Scientist: The target is the membrane-anchored ubiquitin-fold protein from Pentapetalae.

Target sequence: MAEVDDQLEIKFRLNDGSDIGPKAFPDATTVAALKETVISQWPREKENGPRTVKEVKLISAGKVLDNNKTVKDYRSPVSTLVDAVTTMHVIIQPLLTEKEKKPKDGDPKMNKCVCSIM

Starting minibinder sequence: QRRLFSERERRNYDFLQDIYREIVRAQPGLGREEIQRQFREIIEHFEDIDSFVLLDENGEILFAYREQ

Every structure and outcome here is computed, and none rests on a binding measurement.

What happens with I19->T/I42->L in the binder?

Colleague: Predicted affinity decreases sharply, so the starting design remains the incumbent. Binder I19, on helix 1, rests against target I59 and H89, while I42, on helix 2, meets target I59 and G62. The variant cannot be placed reliably. A smaller, polar threonine may weaken this hydrophobic cluster, though the leucine's different shape could also matter.

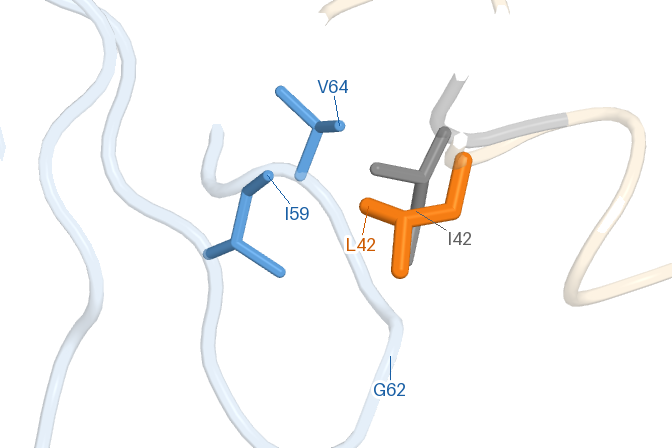
Binder change I42->L beside target I59, G62 and V64, with the old side chain gray, the new one orange and target residues blue. Throughout, dashed lines are the polar contacts of just the one model drawn; the text counts only contacts that most of the models share.

Scientist: How does F5->L/L16->M/I19->H compare?

Colleague: It comes out behind in the prediction. Binder H19 still reaches target I59 and H89 in an altered pose, but its polar ring may suit that site less than isoleucine. Binder L5 only grazes target C115 and I117, and position 16 has no lasting contact before or after.

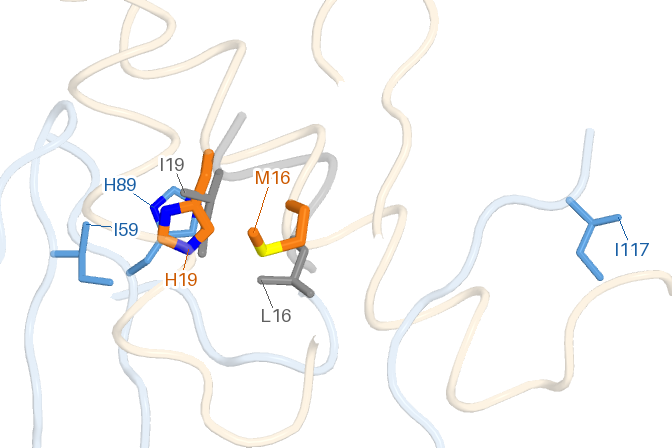
Binder changes I19->H/L16->M with target I59, H89 and I117.

Scientist: What about I23->M/I42->V?

Colleague: Predicted affinity is essentially unchanged, and the incumbent stays. On helix 1, binder M23 keeps isoleucine's contact with target G62 and adds A61. Binder V42 still meets target I59 and G62, so a smaller hydrophobic side chain seems acceptable there, at least in this pairing.

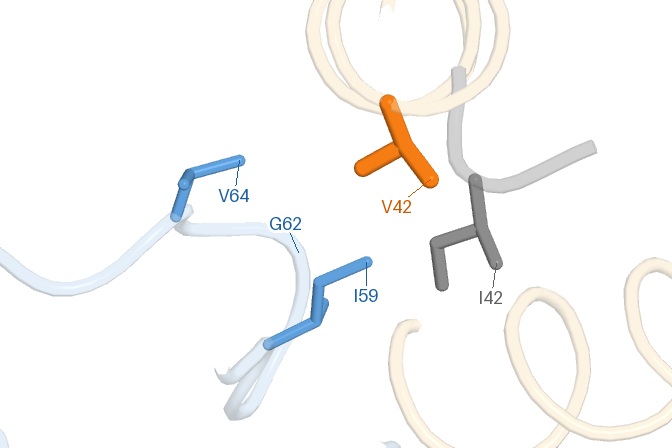
Binder change I42->V with target I59, G62 and V64.

Scientist: And E22->N/V53->T?

Colleague: The prediction puts it level with the incumbent. Binder residue 22, on helix 1, lies against target H89 as either glutamate or asparagine, suggesting that this contact needs no negative charge. Binder position 53, in a strand, stays out of the interface.

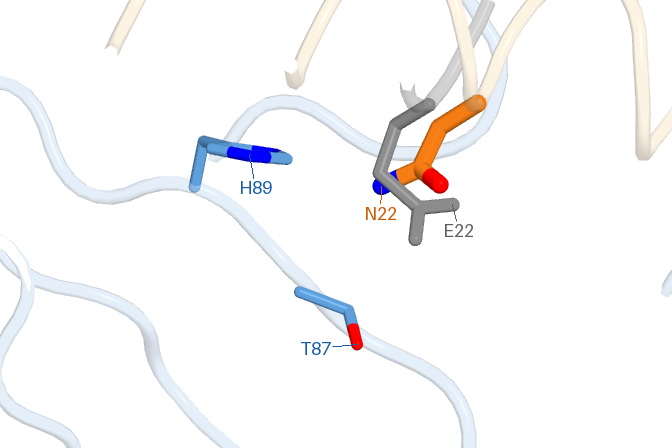
Binder change E22->N with target T87 and H89.

Scientist: What does D14->N/E22->D do?

Colleague: It leaves predicted binding about where it was. The shorter binder D22 trades contact with target H89 for a hydrogen bond to the backbone of target A61, perhaps an even exchange. Binder position 14, also on helix 1, has no regular partner either way.

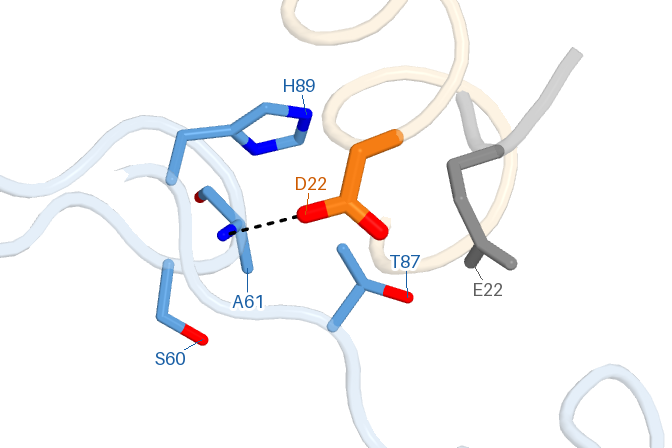
Binder change E22->D with target S60, A61, T87 and H89.

Scientist: How does E9->G/I23->V fare?

Colleague: It roughly ties in the prediction. Valine at binder position 23 preserves the contact with target G62 despite having one carbon fewer. Glycine often destabilizes helices, but no net cost appears with it at binder position 9, a part of helix 1 that does not engage the target.

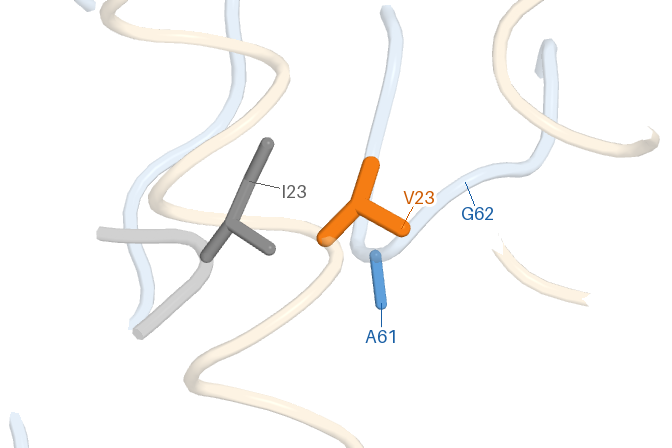
Binder change I23->V with target A61 and G62.

Scientist: What comes of E9->R/D50->T?

Colleague: Predicted affinity holds steady. Neither binder position, 9 in the helix or 50 in a loop, makes a persistent contact before or after. The binder settles differently, bringing its R11 against target N15, without evident benefit.

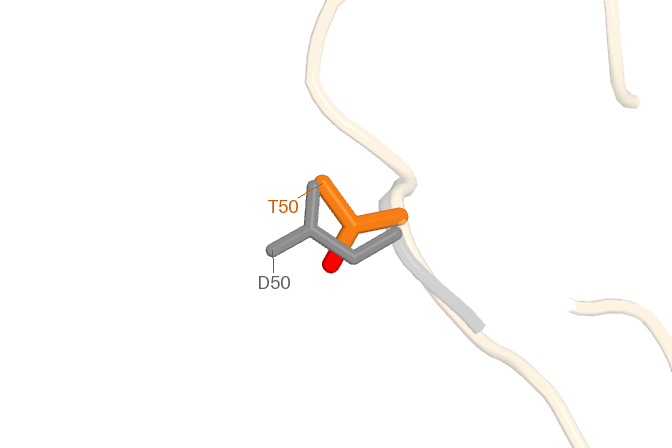
Binder change D50->T, with the old binder overlaid on the new pose and no target residue near enough to draw.

Scientist: And I19->W/I49->F?

Colleague: This pair is predicted to diminish binding greatly, and no dependable pose emerges. Tryptophan may be too bulky for the space binder I19 fills against target I59 and H89. Binder I49, in a loop, has no stable contact to lose, but its replacement could still contribute.

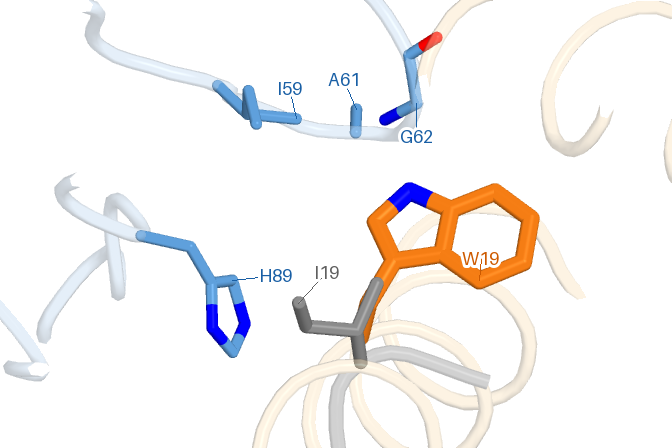
Binder change I19->W with target I59, A61, G62 and H89.

Scientist: Where does Q17->R/S51->A/E67->R land?

Colleague: About even in the prediction, so the starting design is still the incumbent. These binder positions, in helix 1, a strand and a loop respectively, form no lasting target contacts in either version. Making them collectively more positive brings no apparent advantage.

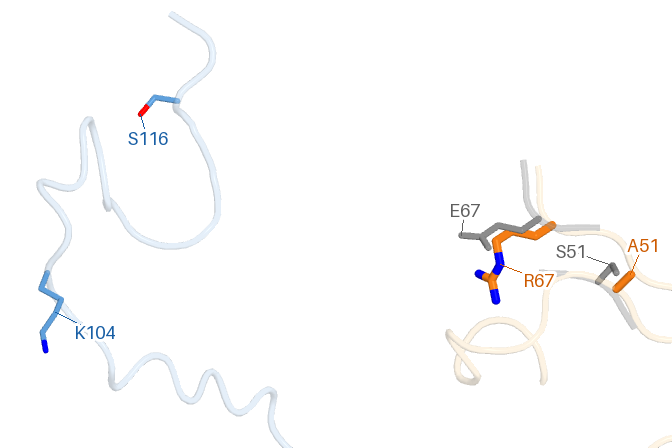
Binder changes S51->A/E67->R with target K104 and S116.

Scientist: What about F5->P/Q38->R/S51->E?

Colleague: It comes out ahead in the prediction and becomes the incumbent. On helix 2, binder Q38 only brushes target A61 and G62. Arginine hydrogen-bonds to the backbone of A61 and lies along G62 and K63, despite that target lysine's like charge. Its reach and hydrogen-bond donors plausibly suit this loop. As the binder repositions, its E22 gains target T87 and its I23 gains A61, while its A26 and Q27 let go of A61. Binder positions 5 and 51 remain unengaged, making R38 the likeliest contributor, though it is not isolated.

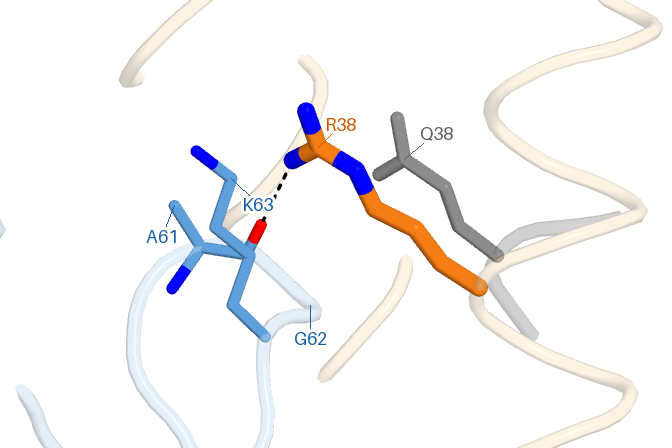
Binder change Q38->R with target A61, G62 and K63.

Scientist: From that incumbent, what does D18->T/I19->Y do?

Colleague: Predicted affinity decreases steeply, and the variant has no trustworthy placement. Binder D18, on helix 1, forms a salt bridge with target R13 and a hydrogen bond to H89. Threonine removes that charge, while tyrosine puts a large ring where binder I19 meets target I59 and H89. Either could be responsible.

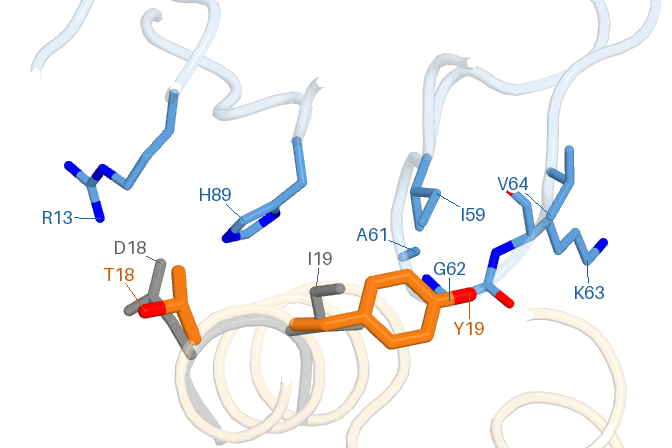
Binder changes D18->T/I19->Y, overlaid on the earlier design's pose, with target residues including R13, I59 and H89.

Scientist: How about H45->L/D50->L?

Colleague: This is predicted to boost binding, and both changes carry forward. Binder H45, on helix 2, touches target K57 and hydrogen-bonds to Q93 through both side chain and backbone. Leucine gives up the side-chain bond, keeps the rest, and adds target V64 and I91. That nonpolar patch probably prefers leucine to histidine. Binder F15 also gains target R13 in the adjusted pose. Position 50 of the binder stays free of steady contacts, although its share cannot be separated.

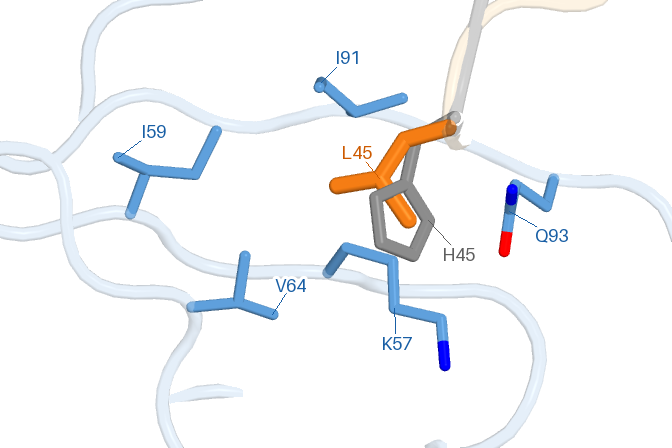
Binder change H45->L with target K57, I59, V64, I91 and Q93, the old binder overlaid on the new pose.

Scientist: What follows from I23->M/D48->E?

Colleague: The variant falls behind the new incumbent in the prediction. Binder M23 meets target A61 and G62 just as isoleucine does, and binder loop residue 48 has no stable partner in either design. Binder E41 loses its contact with target V64, but the contacts at the changed positions do not explain the decline.

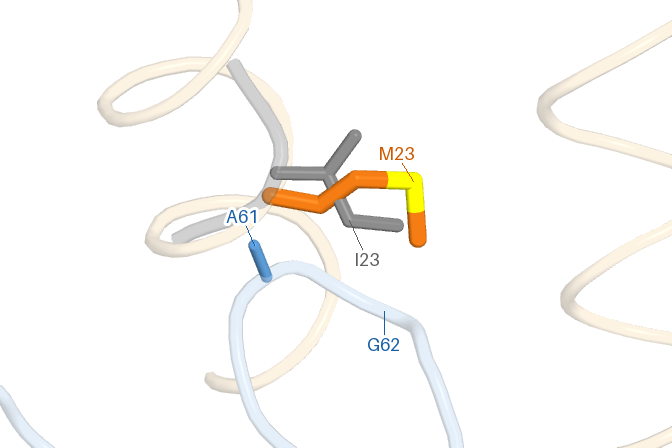
Binder change I23->M with target A61 and G62.

Scientist: And I23->M/R38->Q?

Colleague: Predicted affinity decreases. Returning binder position 38 to glutamine removes the hydrogen bond to target A61 and the contacts with G62 and K63. Binder M23 retains only target G62, and binder D18, E22 and E41 lose some packing as the pose moves. This fits a useful role for arginine, though methionine may share the blame.

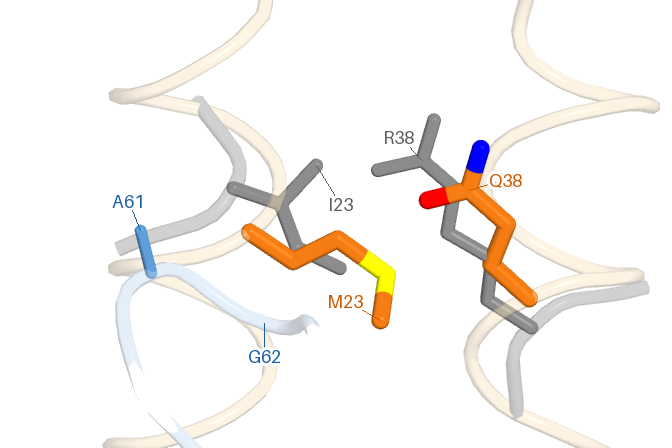
Binder changes I23->M/R38->Q with target A61 and G62, the old binder overlaid on the new pose.

Scientist: What is the result of D18->W/R25->Y/Q36->I?

Colleague: It comes out far behind in the prediction. Binder W18 lies against target G17, giving up aspartate's salt bridge to target R13 and hydrogen bond to H89. Binder position 25 loses a faint touch on target V78, and 36 remains unengaged. The binder picks up target K112, C115 and I117, but its I19 leaves target I59. Losing the polar anchor plausibly unsettles the central interface.

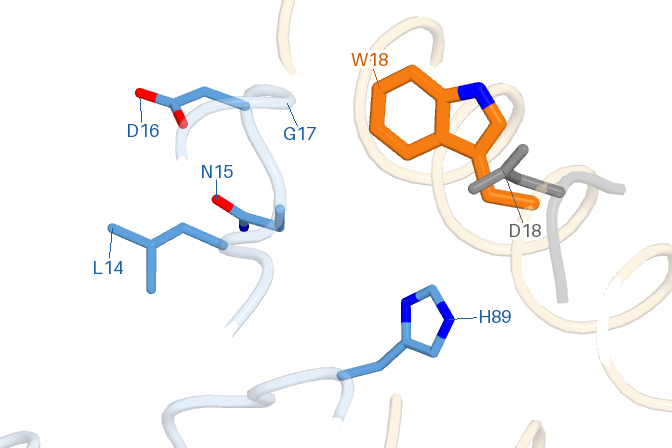
Binder change D18->W with target L14, N15, D16, G17 and H89, the old binder overlaid on the new pose.

Scientist: How does R25->L/R40->E/E60->V compare?

Colleague: It is predicted to diminish binding severely. Binder R25, on helix 1, only skims target V78, and leucine makes no lasting contact. Binder positions 40 and 60 have no target partner before or after. The binder moves and its L45 loses target V64, but the contacts do not readily account for so large a drop.

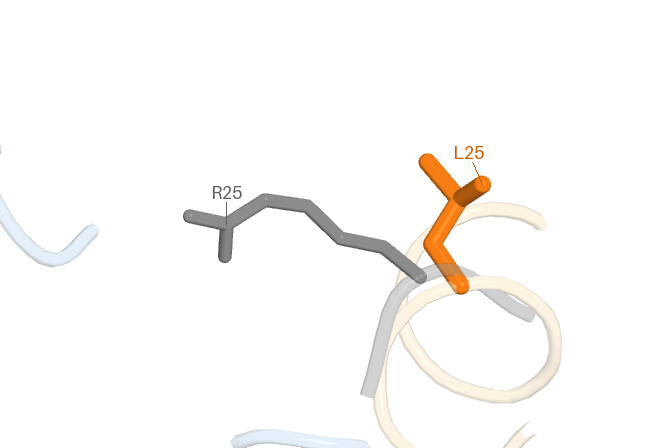
Binder change R25->L, with the old binder overlaid on the new pose and no target residue near enough to draw.

Scientist: What about R38->S/R40->F?

Colleague: Predicted affinity decreases, and the incumbent stands. Binder S38 touches target G62 and hydrogen-bonds to its backbone, but lacks arginine's contacts with A61 and K63. Binder F40, on helix 2, finds no partner. Serine may be too short to cover the target loop, although an indirect cost of replacing binder R40 is also possible.

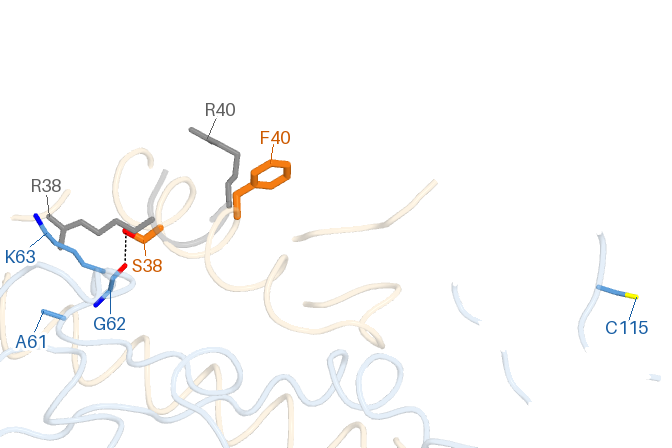
Binder changes R38->S/R40->F with target A61, G62, K63 and C115.

Scientist: Which design is best overall?

Colleague: The incumbent carrying F5->P/Q38->R/H45->L/D50->L/S51->E. It comes out far ahead of the start in the prediction, with a confidently modelled interface.

Its sequence: QRRLPSERERRNYDFLQDIYREIVRAQPGLGREEIQRRFREIIELFEDILEFVLLDENGEILFAYREQ

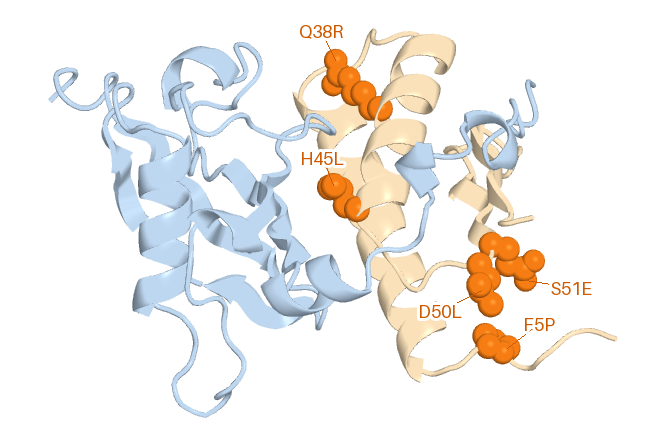
The whole final complex, with the target pale blue, the binder pale orange and side chains that differ from the start as orange spheres.

Scientist: What does this target want from a binder?

Colleague: The predictions favor two helices covering the target's strand residues I59, H89 and I91 and the neighboring loop from A61 to V64. On helix 1, binder F15 spreads an aromatic ring across target R13, L14, N15, H89 and I91, though no variant tests it. Binder D18 supplies a short acidic side chain for target R13 and H89, and I19 a medium-sized hydrophobic one for target I59 and H89.

On helix 2, they favor arginine at 38 to reach the target loop's backbone, an aliphatic residue at 42 against target I59 and G62, and leucine at 45 against target V64 and I91. Binder position 22 accepts other polar residues. Isoleucine is the safer choice at 23, since variants with valine or methionine at best draw level.

The predictions argue against polar or bulky aromatic residues at binder position 19, removing the acid at 18, and shortening 38. Replacing binder R25 or R40 also calls for caution, as every variant doing so falls behind despite their having little or no target contact. Because all changes come in combinations, each single-position preference remains an inference.